# Side chains at a minibinder's interface with an EAL domain-containing protein

The target is an EAL domain-containing protein from Enterobacterales, possibly a single domain of it.

Target sequence: MLRLNFQVSCKFRCEPIYSIGGSLHAVEVLTSFEGGYAGGKMEPQKFISSLDTKSKRELLLAQLTEINAQSLFFKNNKLLCSLNIDQSMAIMILEDHDVQEIIEKNDFIRLEISERFPKIDKTEGNIILDALAEKYELWLDDYGTDFSNINTLKNTKFESVKIDKKFFWENGNSVMWASILDNISQHCASIIVEGVETGTQLRSLKYSGVSCVQGFLFPSVPLDDIEILMPKKGYYNL

Starting binder sequence: GKVKLSIELTFEAPEFTDELVQRIIRETLDKYVGFFDADPDDEDVEYTYDTTITRYPDGDVDVNINFRVRERQ

Every structure and every effect on binding described here is computed rather than measured.

## The first strand

Problem: How does L5F + F11V + E12R + V69T compare with the starting design?

Solution: It ranks about the same, so the start remains the working design. Like the leucine before it, binder Phe5 touches target Cys10 and Leu59, and it also reaches Phe33, Leu51 and Glu58. Binder Val11 keeps the backbone pairing with target Leu2, but Arg12 only grazes target Met1, and Thr69, on the third strand, leaves target Glu34 and Gly35. Gains and losses may cancel.

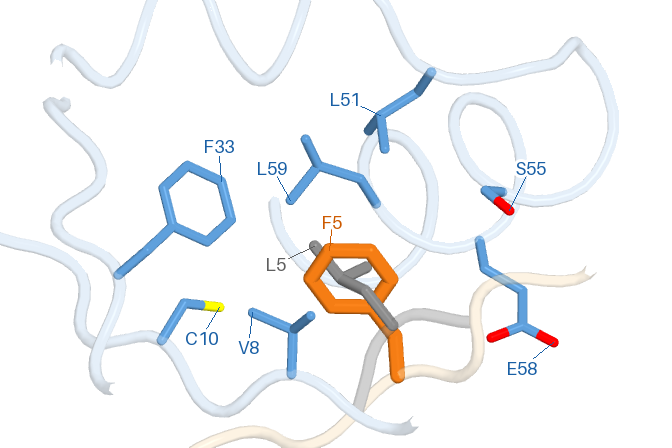
L5F is shown with the old side chain in gray, the new one in orange, and target residues, including Cys10, Phe33 and Leu59, in blue. The close-ups each come from a single predicted structure, whose polar contacts are dashed; the text follows the consensus of the predictions, so the two can differ.

Problem: What does V3G do near the start of this strand?

Solution: The mutant is predicted to bind more weakly and is dropped. Binder Val3 pairs its backbone with target Cys10 and nestles against Cys10, Phe12 and Ala62. With glycine, the binder cannot be placed reliably. Removing the branched side chain probably costs both nonpolar packing and strand rigidity.

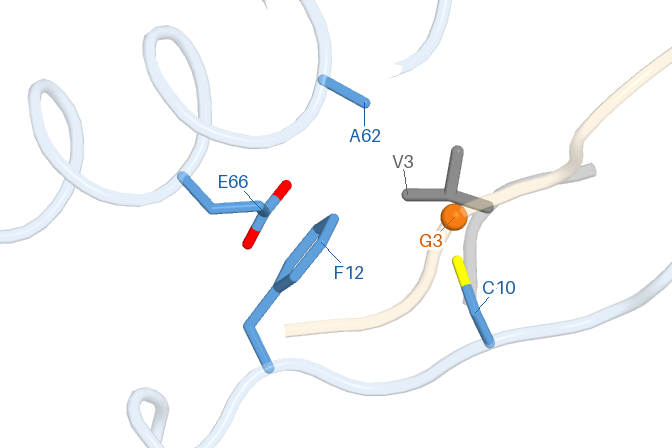
V3G is shown with target Cys10, Phe12, Ala62 and Glu66.

## The helix, its preceding loop and the third strand

Problem: How does the helix replacement L29Y fare?

Solution: It ranks higher and becomes the working design. Binder Leu29 only brushes target Phe6, and Tyr29 has no lasting target contact. Elsewhere, binder Glu8 gains target Arg3 and Asn5, and binder Leu9 gains target Phe6, while binder Ile65 and Phe36 lose contacts. These exchanges do not clearly explain the result, which may be indirect.

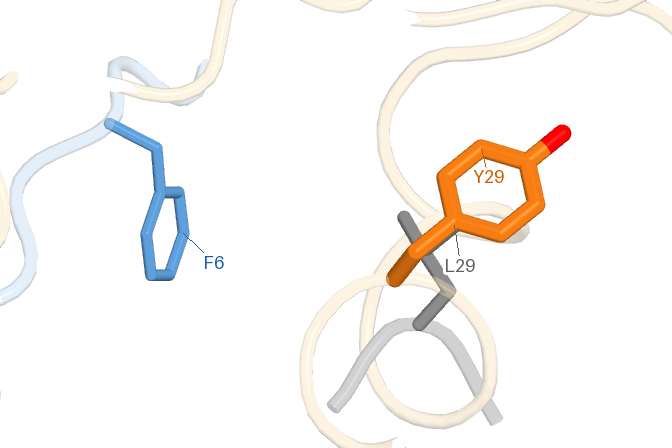
L29Y is shown with target Phe6.

Problem: What follows from adding a hydroxyl group in the loop with F16Y?

Solution: The replacement is predicted to be harmless and is not kept. Both rings rest on target Met1 and Leu2, and tyrosine also hydrogen-bonds to their backbones. Such bonds at a chain end may do little more than replace bonds to water.

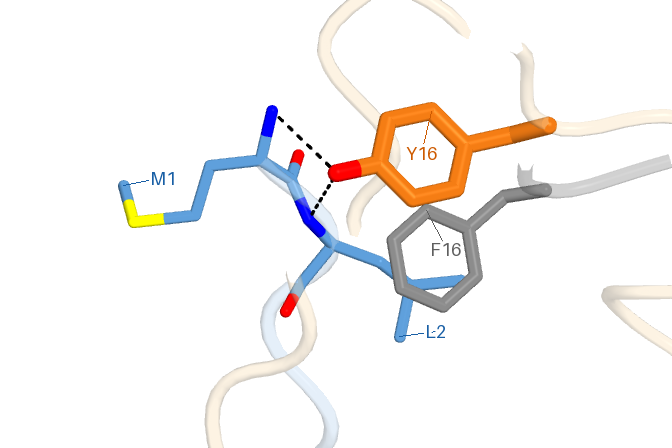
F16Y is shown beside target Met1 and Leu2.

Problem: How does F67V, on the third strand, affect predicted binding?

Solution: It is essentially unchanged, and the working design keeps Phe67. That ring lies against target Phe6, whereas the shorter valine makes no consistent contact. The aromatic pairing seems dispensable in this setting.

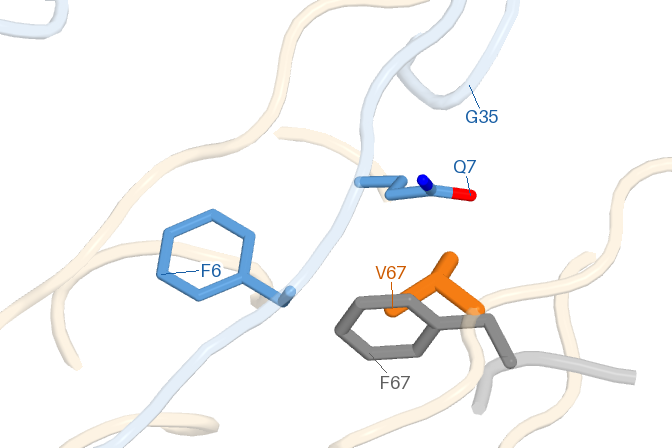
F67V is shown with target Phe6, Gln7 and Gly35.

Problem: What happens when F35L exchanges a ring on the helix for an aliphatic side chain?

Solution: The mutant ranks level with the working design and is set aside. Binder Phe35 touches target Phe33, Ala38, Met42 and Phe47 and shares a backbone hydrogen bond with Gly35. Leucine retains only the two phenylalanines, which may be all the nonpolar contact needed here.

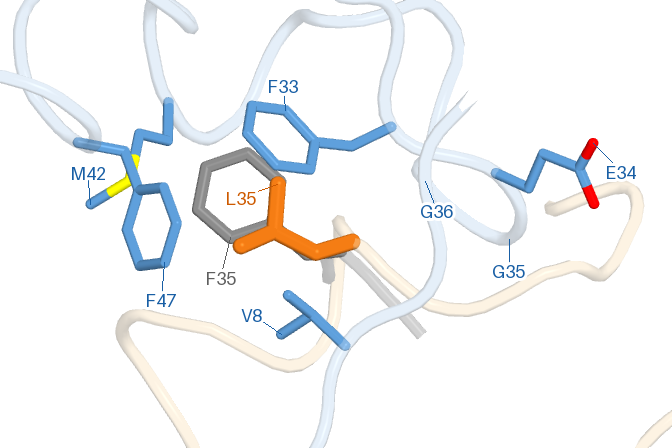
F35L is shown with target residues including Phe33, Gly35, Met42 and Phe47.

Problem: What is the effect of moving a side-chain branch on the third strand with I65L?

Solution: It is computed to be neutral, so binder Ile65 stays. Either isomer touches target Leu4 and pairs with the backbone of Asn5, which probably explains the tie, although binder Leu9 and Phe11 lose touch with target Leu4.

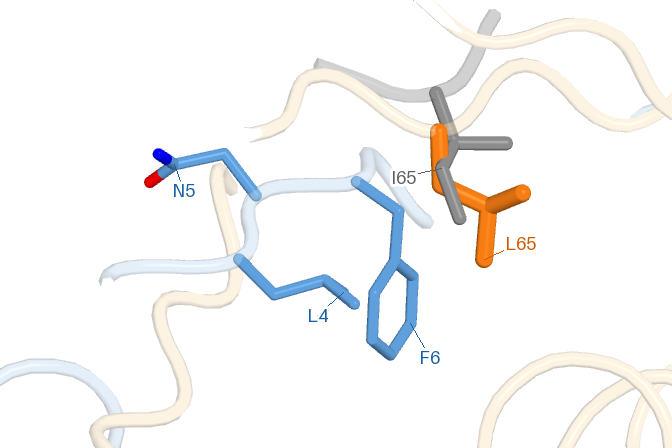
I65L is shown with target Leu4, Asn5 and Phe6.

## The binder's N-terminal stretch and the end of the helix

Problem: How does I7Q, which puts an amide on the first strand, compare?

Solution: The mutant is predicted to bind more tightly and becomes the working design. Binder Ile7 leans on target Phe6, Val8, Leu51 and Ser55. Glutamine keeps the backbone pairing with Phe6 and the contact with Leu51, and adds hydrogen bonds to the backbones of target Ser50 and Asp52. Its amide plausibly satisfies backbone groups exposed where a target helix gives way to a loop. The binder also shifts position, losing the salt bridge from its Lys2 to target Glu34.

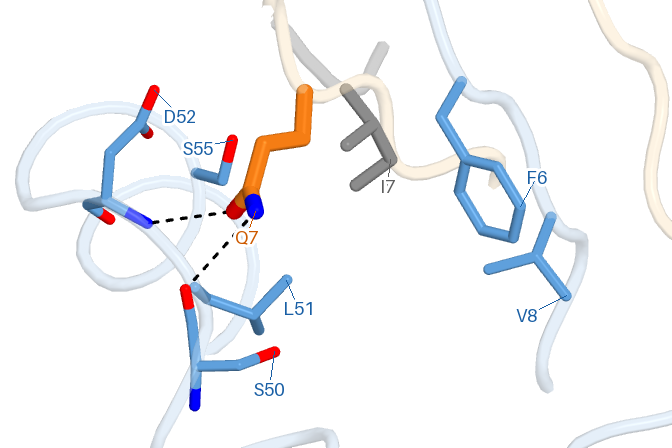
I7Q is shown with target residues including Phe6, Ser50, Leu51 and Asp52.

Problem: What comes of removing a charge near the binder's N-terminus with K2T?

Solution: Predicted binding holds steady, and the working design is unchanged. Binder Lys2 rests against target Ser9, while threonine only skims Ser9, Cys10 and Lys11. With no salt bridge in this pose, the lysine apparently contributes little.

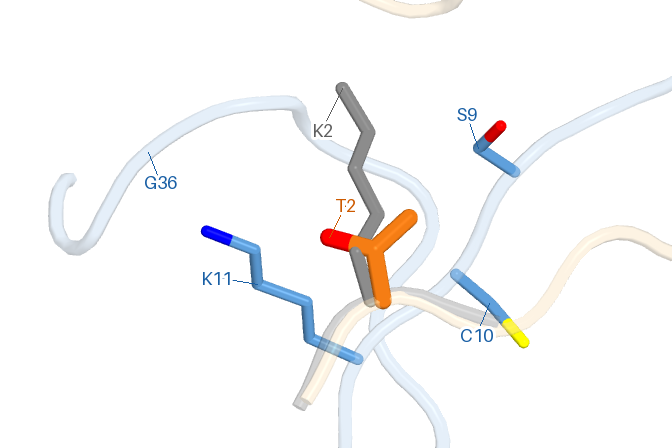
K2T is shown with target Ser9, Cys10, Lys11 and Gly36.

Problem: Where does G1R + Q7L + E12N + F36L rank?

Solution: It ranks lower and is discarded. Binder Leu7 restores nonpolar contact with target Phe6 and Val8, but its side chain cannot hydrogen-bond to Ser50 and Asp52. On the helix, binder Leu36 gives up the ring's contacts with target Phe33, Lys41, Pro44 and Phe47. Binder Arg1 gains a salt bridge to target Glu66, Asn12 scarcely reaches target Met1, and the pose shifts. Losing the glutamine is a likely contributor, given I7Q, but this mutant cannot separate the replacements.

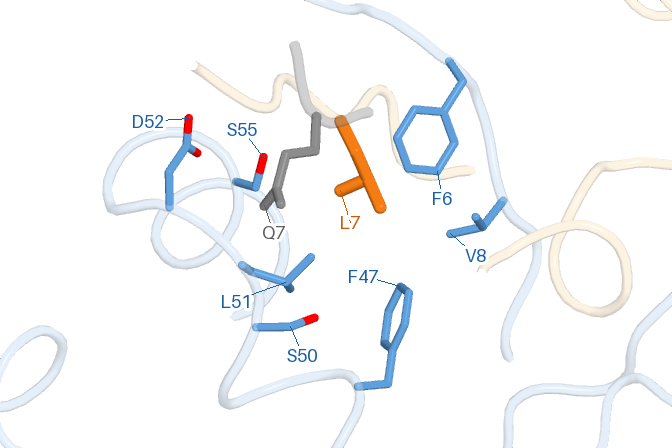
Q7L is shown with target residues including Phe6, Phe47, Ser50 and Asp52.

Problem: What is the outcome of E8K + F35V + F36A + E43D?

Solution: The combination is predicted to impair binding and is not adopted. Between them, binder Phe35 and Phe36 cover target Phe33, Lys41, Pro44, Lys46, Phe47 and Ser50, whereas valine and alanine hold no stable contact. Binder residue 8 moves from target Arg3 to Asn5, possibly through charge repulsion, and residue 43 has no regular partner either way. Uncovering the target's aromatic patch is a plausible cause, though it is not isolated.

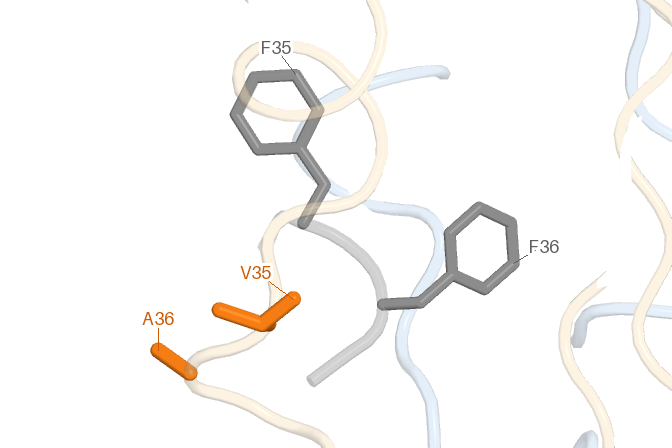
F35V + F36A is shown with the old binder laid onto the new pose and no target residue near enough to draw.

Problem: How does the first strand respond to K4V?

Solution: The mutant ranks about the same and is not carried forward. Binder Lys4 hardly meets target Gln7, Val8 and Ser9, while valine settles against Gln7. Valine generally suits a strand, but neighboring contacts are both gained and lost, perhaps leaving no net benefit.

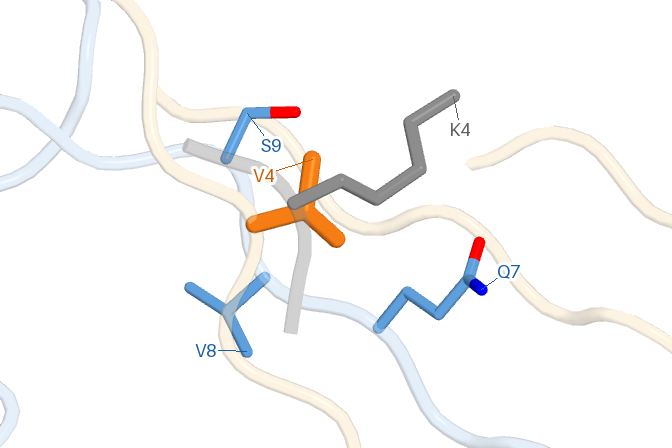
K4V is shown with target Gln7, Val8 and Ser9.

Problem: What does K2T + K4V + Y29L + F35L do?

Solution: It is computed to be favorable, and all four replacements enter the working design. Binder Val4 meets target Gln7, and the unchanged binder Ser6 gains a hydrogen bond to that residue. Binder Leu35 keeps target Lys46 and Phe47 but loses Ser50. Binder Thr2 makes only glancing contacts, and residue 29, leucine once more, still has no persistent one. K2T, K4V and F35L each rank as neutral alone, the last on an earlier working design, so no single replacement can be credited. Tyr29 is evidently not required in this background.

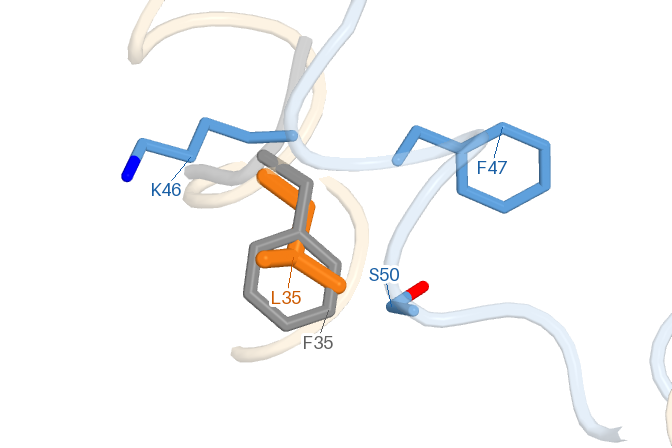
F35L is shown with target Lys46, Phe47 and Ser50.

## Strands and loops around the target's N-terminal strand

Problem: How does L5M + D41Y + D60E + F67Y fare?

Solution: The mutant is predicted to bind more weakly and is dropped. Binder Met5 keeps target Cys10 and Leu59 but trades Phe33 for Thr31, Phe47 and Ile48. Binder Glu60 loses the hydrogen bond to target Met1, Tyr67 loses target Val8, and Tyr41 lacks even the aspartate's faint contact with target Lys165. Binder Val3 also slips from target Cys10 and Ala62. Disturbed packing along the first strand may matter, but the cause is unresolved.

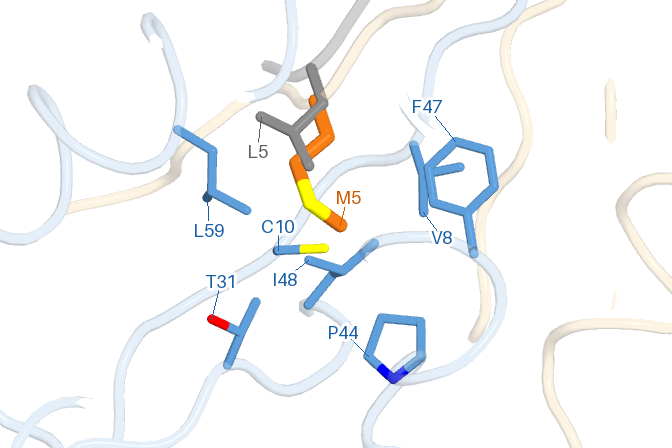
L5M is shown with target residues including Cys10, Thr31, Phe47, Ile48 and Leu59.

Problem: What happens when D60L makes a third-strand position nonpolar?

Solution: It is predicted to be harmless, and binder Asp60 is retained. The aspartate's hydrogen bond to the backbone of target Met1 gives way to leucine packing against Met1 and Arg3. That bond therefore appears replaceable.

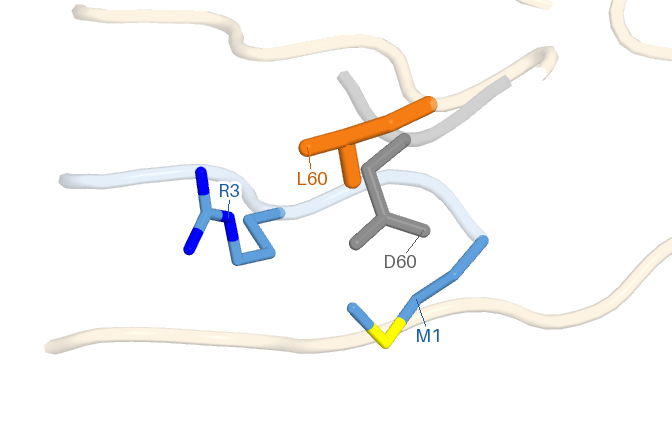
D60L is shown with target Met1 and Arg3.

Problem: What is predicted for F11W + D39L + V45N + I65Q?

Solution: The set is computed to be unfavorable and is left behind. Binder Gln65 preserves backbone pairing with target Asn5 and Gln7 but loses isoleucine's packing against Leu4 and Phe6, a nonpolar surface that probably suits an amide poorly. Binder Leu39 exchanges target Pro44 and a hydrogen bond to Gln45 for contact with Phe33. On the second strand, binder Asn45 largely withdraws from target Gly40 and Lys41, while binder Trp11 keeps the old ring's partners. Several of these changes could contribute.

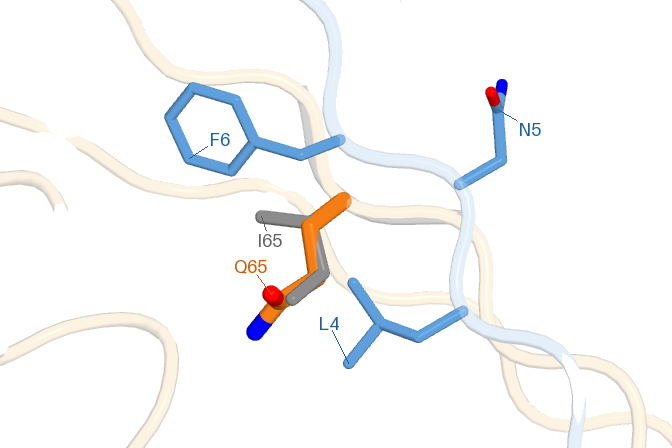
I65Q is shown with target Leu4, Asn5 and Phe6.

Problem: What does shortening a loop side chain with E12D do?

Solution: The ranking is about the same, so binder Glu12 stays. Glutamate lies against target Met1, which aspartate only just reaches. This peripheral contact seems to count for little.

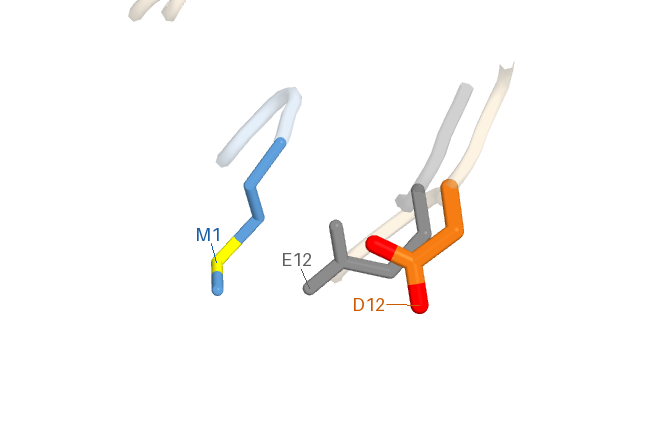
E12D is shown beside target Met1.

Problem: How does F36R + V61Y + D62Q + N66Q compare?

Solution: It is predicted to bind about as tightly, and the working design stands. Binder Tyr61 preserves backbone pairing with target Met1 and Arg3 and contact with Leu2. Binder Gln62 touches target Arg3 without the former salt bridge, and Gln66 gains a hydrogen bond to target Gln7. Binder Arg36 holds none of the ring's contacts, so either Phe36 is dispensable or other changes compensate.

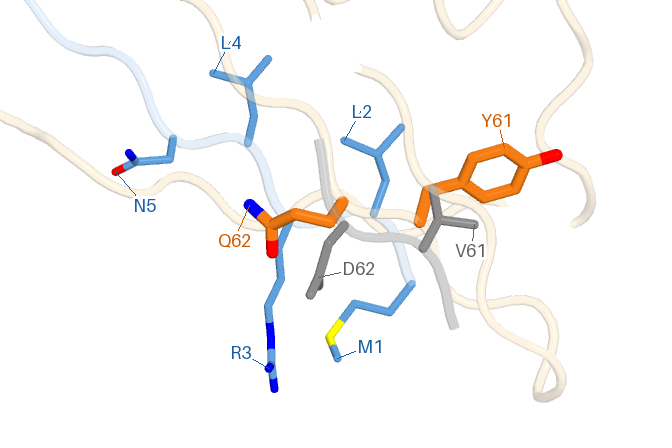
V61Y + D62Q is shown with target Met1, Leu2, Arg3, Leu4 and Asn5.

## The whole interface

The best design overall comes from K2T + K4V + Y29L + F35L. It differs from the start by K2T + K4V + I7Q + F35L, ranks far higher, and has a confidently predicted interface.

Final binder sequence: GTVVLSQELTFEAPEFTDELVQRIIRETLDKYVGLFDADPDDEDVEYTYDTTITRYPDGDVDVNINFRVRERQ

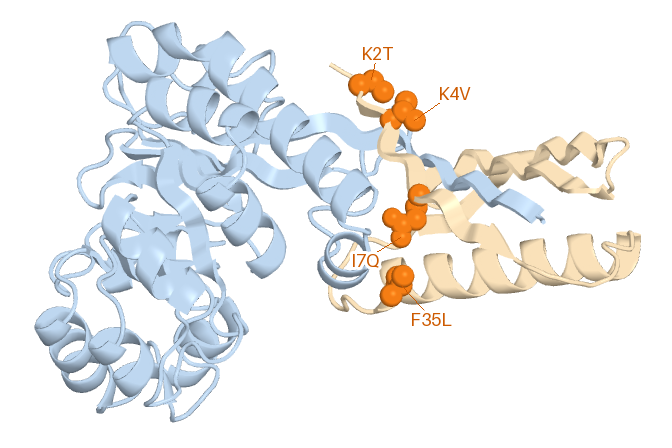
The whole final complex is shown with the target in pale blue, the binder in pale orange, and side chains that differ from the start as orange spheres.

The predictions favor a binder whose first and third strands both pair with the backbone of the target's N-terminal strand, through binder positions 3, 5, 7, 9, 11, 61, 63, 65 and 67. Most of these carry nonpolar side chains. Val3 sits against target Cys10, Phe12 and Ala62, Leu5 against target Leu59, and Leu9, Phe11, Val63 and Ile65 along target Leu2, Leu4 and Phe6. The exception is position 7, where the favored glutamine can hydrogen-bond to the backbones of target Ser50 and Asp52.

On the binder's helix, the predictions favor nonpolar cover for target Phe47, supplied by Tyr32, Leu35 and Phe36. Thr2, Val4 and Leu35 are favored only as part of a combination, and positions 12, 16, 60 and 67 tolerate the single replacements tried.

The predictions argue against glycine at binder position 3. Less certainly, because the evidence comes from combined replacements, they also argue against leucine at 7, small side chains at both 35 and 36, and a polar side chain at 65.